The target is the Mif2/CENP-C cupin domain-containing protein from Amblyomma americanum.

Target sequence: MGIMKLRPDCEKPLAVDYVHDMCFYVLDDGLMVSTVGDAWTLLEKGSVFRLLSGMPYSFKNVGTSTSKLFYVLMKPRT

Starting nanobody binder, numbered sequentially along the chain: QVQLVETGGGLVQTGGSLRLSCKASGRTSRINTVGWFRQAPGKERDFVAKINWVDGTTTYADSVKGRFTISRDNASNMVYLLMNNLKPEDTAVYYCAANLYDNDLSDRYEFWDYWGQGTQVTVSS

Predicted structure:
Amino acid sequence: MGIMKLRPDCEKPLAVDYVHDMCFYVLDDGLMVSTVGDAWTLLEKGSVFRLLSGMPYSFKNVGTSTSKLFYVLMKPRT
Amino acid sequence: QVQLVETGGGLVQTGGSLRLSCKASGRTSRINTVGWFRQAPGKERDFVAKINWVDGTTTYADSVKGRFTISRDNASNMVYLLMNNLKPEDTAVYYCAANLYDNDLSDRYEFWDYWGQGTQVTVSS
């Protein structure tokens, strides 16, 4: 389990986890995620989303304050 | 976007000291965290230490606590790893790494986005 924290105008560049699925809980407003090309989705505080193993993803903070995501790593079902 | 270059590696005897340096360049204003990892032959990269670029908070692996000190010089965009009381088990290639975000699981090398080329540290008996 962990927390990712992004300051304003900061990003997590493109990444892929080939071993785990990830489940995210959005702790603050202002974050965007991309999983498909250049398409960015604004994440609402309190929402939950999952990234499957092998899916590329990136985050950016388009808000004015530090924003956080809580997450867990899960093994994919065999 | 961010470039990291390590210097200061070399050969040292057991009980000796070395200081590694990591120069950050490029978009350094967005760096959140800088850390050191090491990789012995046949092993994965293991976490050594990290420092928060903004507030100076430090974290160390248990195997190096009390012997290694991570520090920074914000004016020069430098991060240092002072390694005292070196042991043969400390022999590895040491890597500087950086992230533009903070992450609680930052001891996992898979979550680090920017890396230097590595510098060899060899501790002889």

All structures and binding effects described here are computed, and none has been measured.

## Step 1: R30S/D102E

What does R30S/D102E do to the starting design, the first parent?

Prediction: Binding is about unchanged, so the parent stays. In CDR1, S30 keeps the backbone hydrogen bond to target R7 but gives up arginine's salt bridge with target D9. In CDR3, E102 preserves the backbone pairing with target K5 and also rests against that residue. The loss and gain may offset each other.

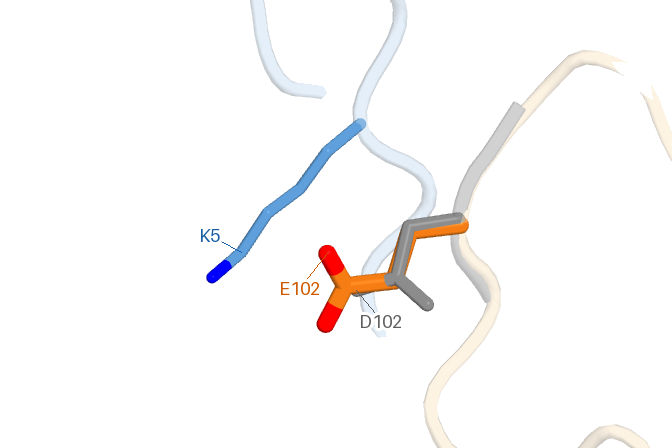
D102E beside target K5, with the old side chain gray, the new one orange and target residues blue. These views use one predicted model apiece and draw its polar contacts as dashes; some don't hold up in repeat predictions, and the text doesn't count them.

## Step 2: L100Y

Does L100Y in CDR3 make a difference?

Prediction: No appreciable change in binding is expected, and the parent is kept. L100 only grazes target C10 and E11. The tyrosine variant has no reliably modelled pose, so its contacts are unknown.

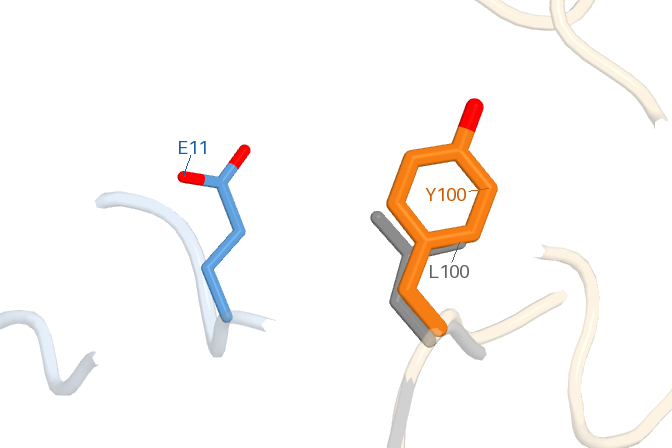
L100Y with target E11.

## Step 3: L100Q/N103D

How does the CDR3 pair L100Q/N103D fare?

Prediction: The pair is predicted to boost binding and becomes the parent. Q100 lies against target E11 and hydrogen-bonds to its backbone, which leucine's side chain cannot do. D103, like asparagine, touches and hydrogen-bonds to target Y71, while binder F111 loses contact with target M4. The new bond is a plausible cause, but neither replacement is tested alone.

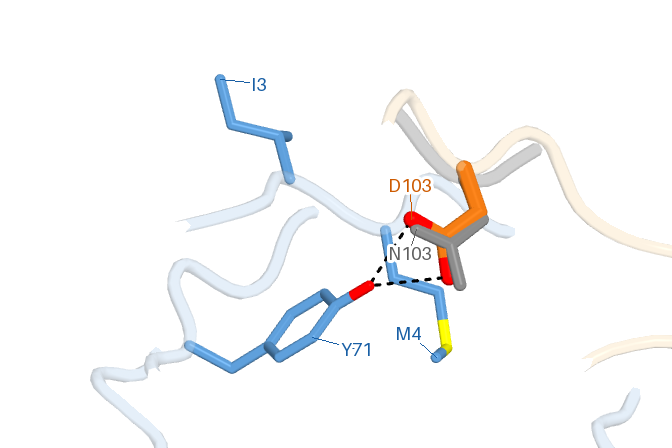
N103D with target I3, M4 and Y71.

## Step 4: R30N/Y101P

What follows from R30N/Y101P?

Prediction: Modelled binding is greatly diminished, and both replacements are dropped. In the parent, R30 engages target R7, D9 and C10, while Y101 in CDR3 lies against target M4, L6 and K12. The variant yields no dependable pose. Asparagine cannot form the D9 salt bridge, and proline removes the aromatic ring and constrains the backbone, so either could contribute.

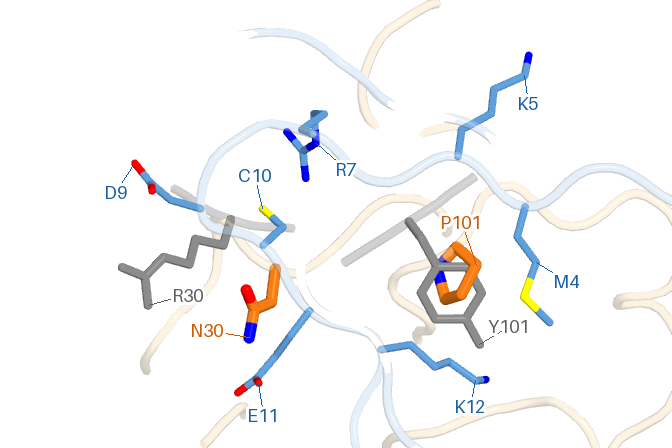
Y101P and R30N with target M4, K5, R7 and D9 through K12.

## Step 5: S29G/Y101F

What is the effect of S29G/Y101F?

Prediction: Computed binding holds roughly level, leaving the parent in place. CDR1 position 29 only brushes target R7 either way. F101 retains contact with target M4, L6 and K12 but loses tyrosine's hydrogen bond to K12. The hydroxyl looks dispensable, although gains elsewhere may compensate: binder R108 forms a salt bridge with target D17, and binder F111 adds contacts with target K12 and Y71.

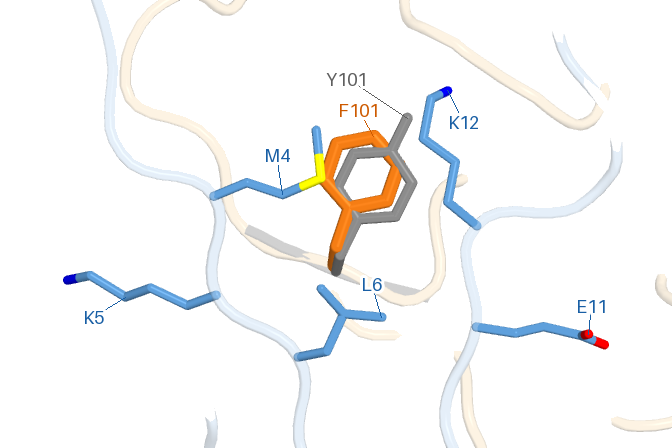
Y101F with target M4, K5, L6, E11 and K12.

## Step 6: D104L

What happens with D104L in CDR3?

Prediction: Leucine is predicted to boost binding and is carried forward. The backbone pairing with target I3 survives, while aspartate's extra hydrogen bond to I3 and its contact with target G2 go. L104 lies against target I3 and K5, whose hydrocarbon portions probably suit it. Neighbors also adjust: binder D103 hydrogen-bonds to the I3 backbone, and binder L105 trades target Y71 for I3.

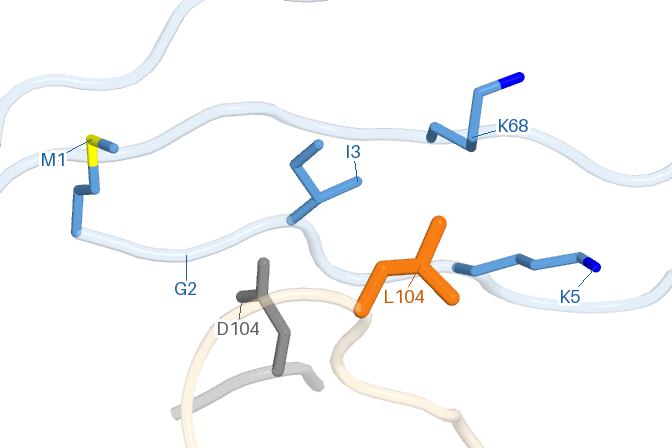
D104L with target M1, G2, I3, K5 and K68.

## Step 7: N32R

How does CDR1 respond to N32R?

Prediction: This replacement is expected to diminish binding sharply and is not kept. N32 makes only glancing contact with target R7, whereas R32 presses against it, bringing positive charges together. Binder I31 loses its backbone hydrogen bond to R7, and binder V54 loses contact with it too. Repulsion and crowding are likely causes.

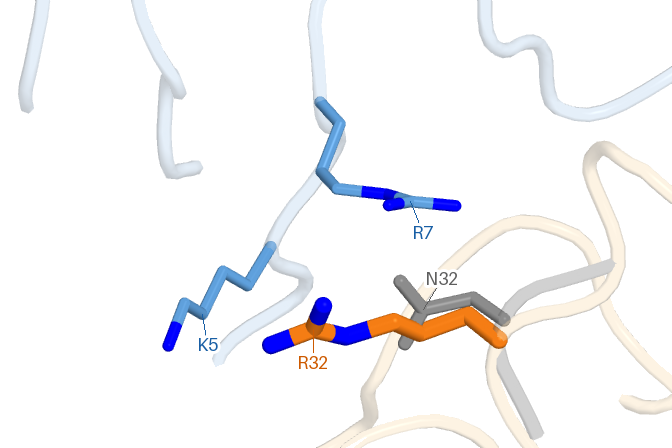
N32R with target K5 and R7.

## Step 8: L105V/S106R

What comes of L105V/S106R in CDR3?

Prediction: The parent stays, because the pair is predicted to diminish binding severely. L105 sits against target M1, G2 and I3, while S106 skims target M1, G2 and Y71. Valine shortens the hydrophobic reach and arginine adds bulk and charge, but with no trustworthy pose and no separate tests, the cause remains open.

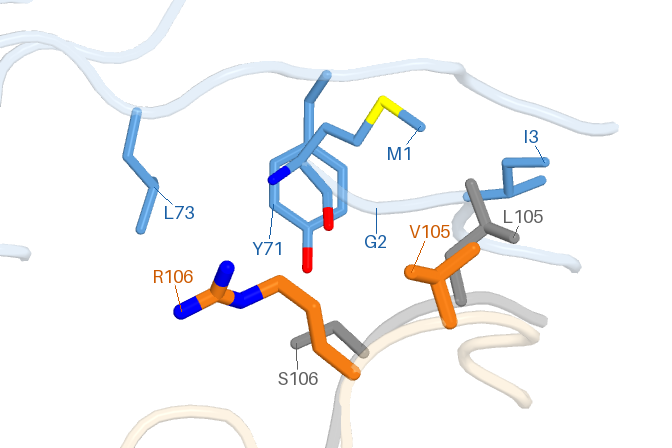
L105V and S106R with target M1, G2, I3, Y71 and L73.

## Step 9: Y101Q

Where does Y101Q leave the design?

Prediction: Glutamine diminishes computed binding and is set aside. It still meets target M4 and L6 but loses both the packing and the hydrogen bond with target K12. Binder residues 103 to 105 also shed contacts with target I3 and K5. A flexible polar side chain seems a poor substitute for the ring.

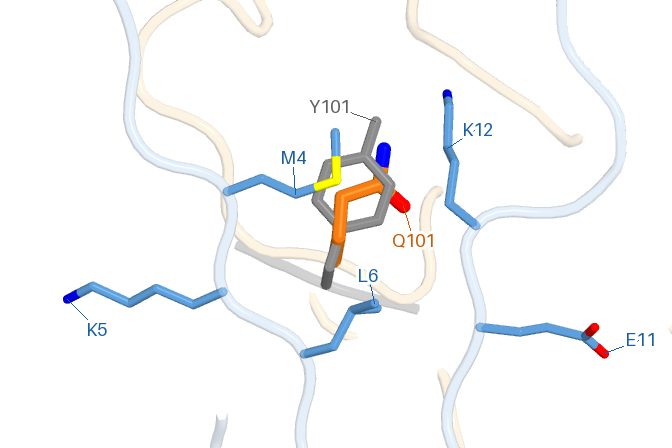
Y101Q with target M4, K5, L6, E11 and K12.

## Step 10: T58I

Does T58I in CDR2 matter?

Prediction: A boost in binding is predicted, making this the new parent. Neither threonine nor isoleucine touches the target consistently. Binder R30 regains a backbone hydrogen bond to target R7, and binder D113 loses packing against target K12, but these shifts do not clearly explain the result.

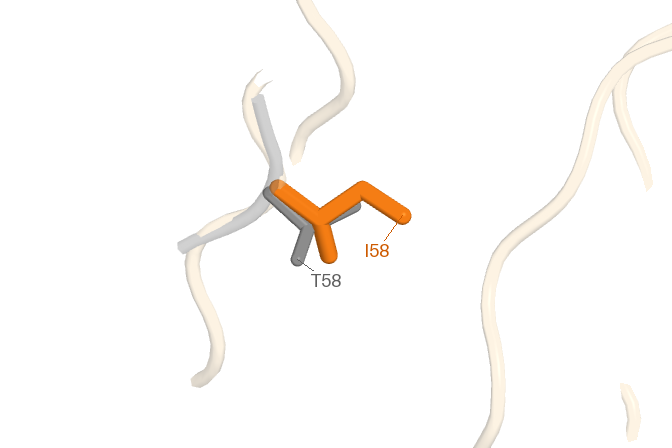
T58I, with no target residue close enough to be drawn.

## Step 11: V54F

What does V54F bring to CDR2?

Prediction: Binding is expected to diminish, so valine remains. Both side chains lie against target R7. With phenylalanine, binder R30 loses its backbone hydrogen bond to R7 and its contact with target C10, suggesting that the larger ring disturbs the neighboring CDR1 fit.

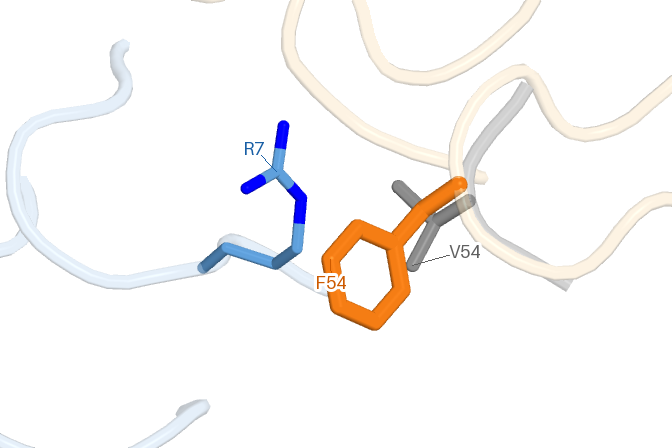
V54F beside target R7.

## Step 12: L104E

How does L104E compare with the parent?

Prediction: Glutamate is predicted to diminish binding and is discarded. It scarcely reaches target I3, losing leucine's backbone pairing there and its contact with target K5. Binder D103 and L105 also lose interactions with I3. Despite the nearby lysine, this site appears to prefer hydrophobic packing to negative charge.

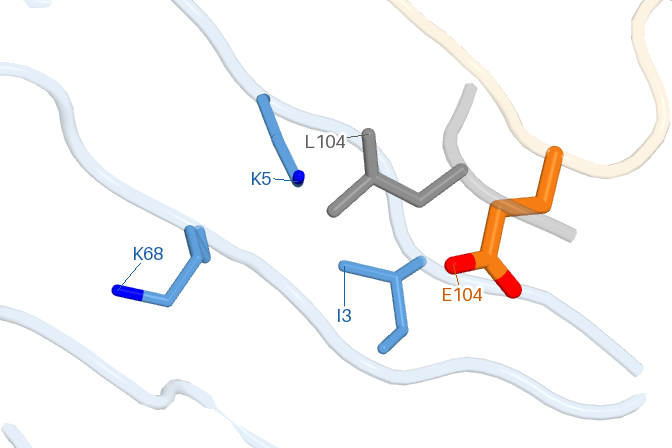
L104E with target I3, K5 and K68.

## Step 13: Y101T

What is the outcome of Y101T?

Prediction: Modelled binding diminishes, and tyrosine stays. T101 still touches target M4, L6 and K12, but the hydrogen bond to K12 goes, and binder residues 103 to 105 exchange contacts with target I3 and K5 for others. Since phenylalanine is tolerated in step 5 without that bond, the missing ring is the likelier cause.

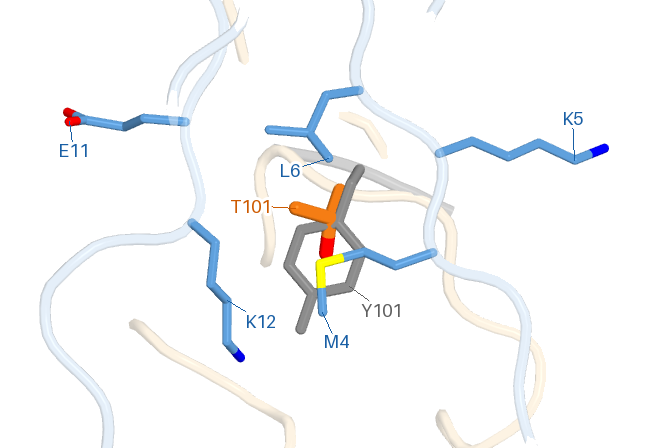
Y101T with target M4, K5, L6, E11 and K12.

## Step 14: Y101M

And what about Y101M?

Prediction: Methionine is predicted to diminish binding and is not retained. It lacks the hydrogen bond to target K12, yet keeps contact with M4, L6 and K12 and even reaches target F59. Touching more residues is not enough here, perhaps because a flat, rigid ring fits better than a flexible chain.

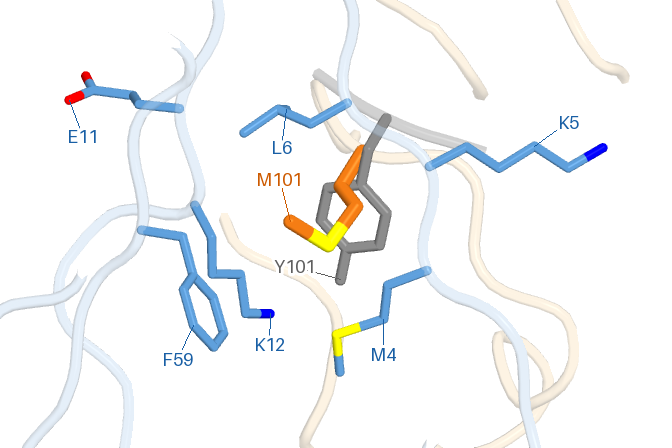
Y101M with target M4, K5, L6, E11, K12 and F59.

## Step 15: L104V

What does L104V change?

Prediction: Leucine stays, as valine diminishes predicted binding. The backbone pairing with target I3 persists, but packing against target I3 and K5 disappears, along with binder D103's hydrogen bond to I3. Valine is hydrophobic but probably too short.

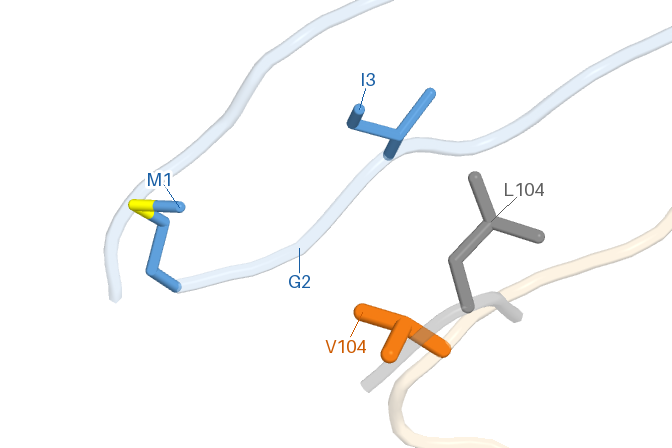
L104V near target M1, G2 and I3, with the old binder laid onto the new pose.

## Step 16: Q100Y

How does the design take Q100Y?

Prediction: Binding is expected to diminish greatly, so glutamine is kept. Y100 touches target E11 without hydrogen-bonding to its backbone. Binder R30 also loses target C10, and binder I31 loses its bond to target R7. Tyrosine matches leucine in step 2, and neither shows glutamine's hydrogen bond, which suggests that this bond is valuable.

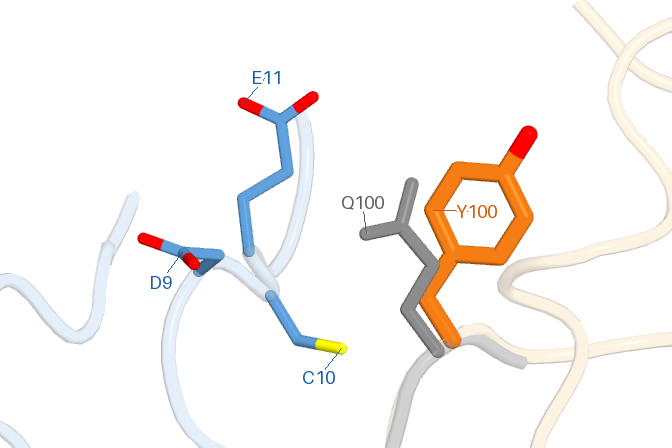
Q100Y with target D9, C10 and E11.

## Step 17: W53L

What results from W53L in CDR2?

Prediction: The replacement boosts computed binding and joins the parent. Neither residue has a lasting contact with the target, and the only interface change is the loss of binder I31's backbone hydrogen bond to target R7. The contacts do not account for the gain.

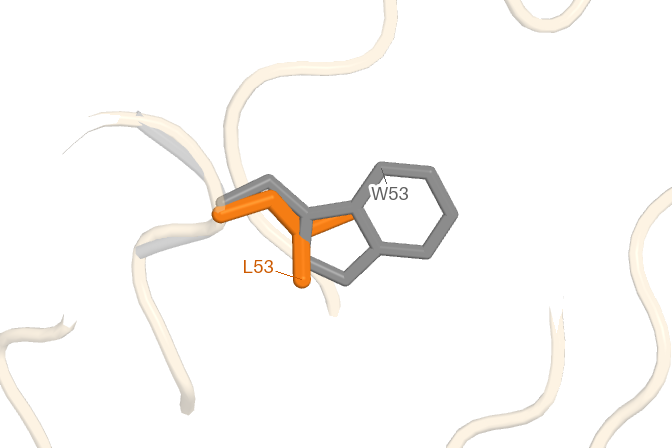
W53L, with no target residue near enough to be drawn.

## Step 18: L104D

What does L104D, a return to the starting residue, do now?

Prediction: Aspartate is predicted to diminish binding, and the parent stands. D104 keeps the backbone pairing with target I3 and adds a hydrogen bond there, but loses target K5. Binder D103 and L105 lose interactions with I3. As in step 6, leucine's packing seems worth more than the extra bond.

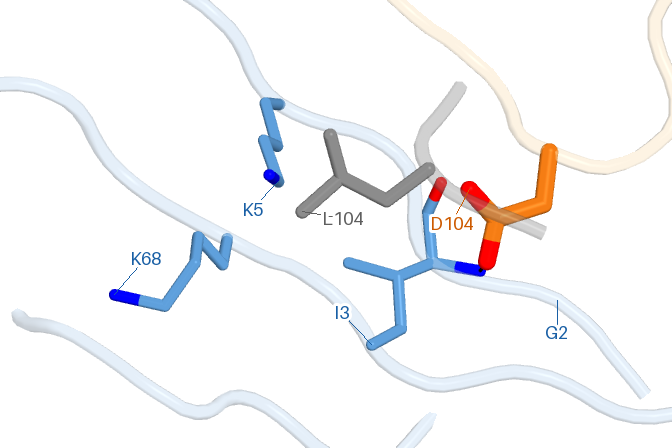
L104D with target G2, I3, K5 and K68.

## Step 19: D113E

What is the effect of D113E in CDR3?

Prediction: A large drop in binding is expected, so aspartate stays. E113 still touches target P13, but the salt bridge with target K12 is gone, and binder F111 loses target M4 and L73. The charge is the same, so the extra methylene probably misplaces the carboxylate.

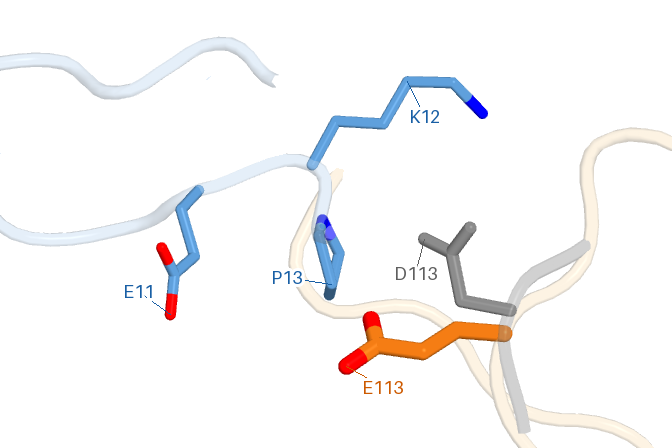
D113E with target E11, K12 and P13.

## What this target wants

The best design overall comes from step 17 and carries W53L/T58I/L100Q/N103D/D104L. It is predicted to bind far better than the start, with moderate confidence in the modelled interface.

Final sequence: QVQLVETGGGLVQTGGSLRLSCKASGRTSRINTVGWFRQAPGKERDFVAKINLVDGTITYADSVKGRFTISRDNASNMVYLLMNNLKPEDTAVYYCAANQYDDLLSDRYEFWDYWGQGTQVTVSS

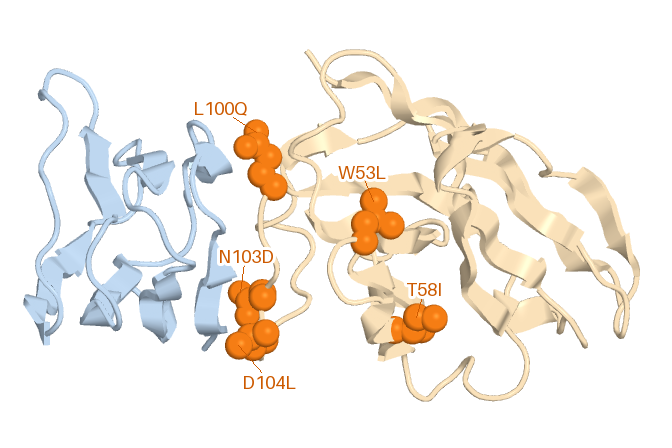
The final complex, with the target pale blue, the binder pale orange and side chains that differ from the start shown as orange spheres.

The predictions favor a CDR3 whose backbone pairs with target K5 and I3 through binder positions 102 and 104. They favor leucine at 104, reaching target I3 and K5, and an aromatic ring at 101 against target M4, L6 and K12. Glutamine suits 100, where it bonds to the target E11 backbone, and aspartate suits 113, opposite target K12. Binder D103, L105, R108 and F111 complete the contact with the target's N-terminal residues and M22, Y71 and L73, though their individual contributions are not isolated.

Around target R7 and D9, the favored design keeps binder R30, N32 and the compact V54. Binder L53 and I58 help in the models for reasons the contacts leave unclear. The predictions argue against arginine at 32, phenylalanine at 54, tyrosine in place of Q100, the non-aromatic residues tried at 101, acids or valine at 104, and a longer acid at 113.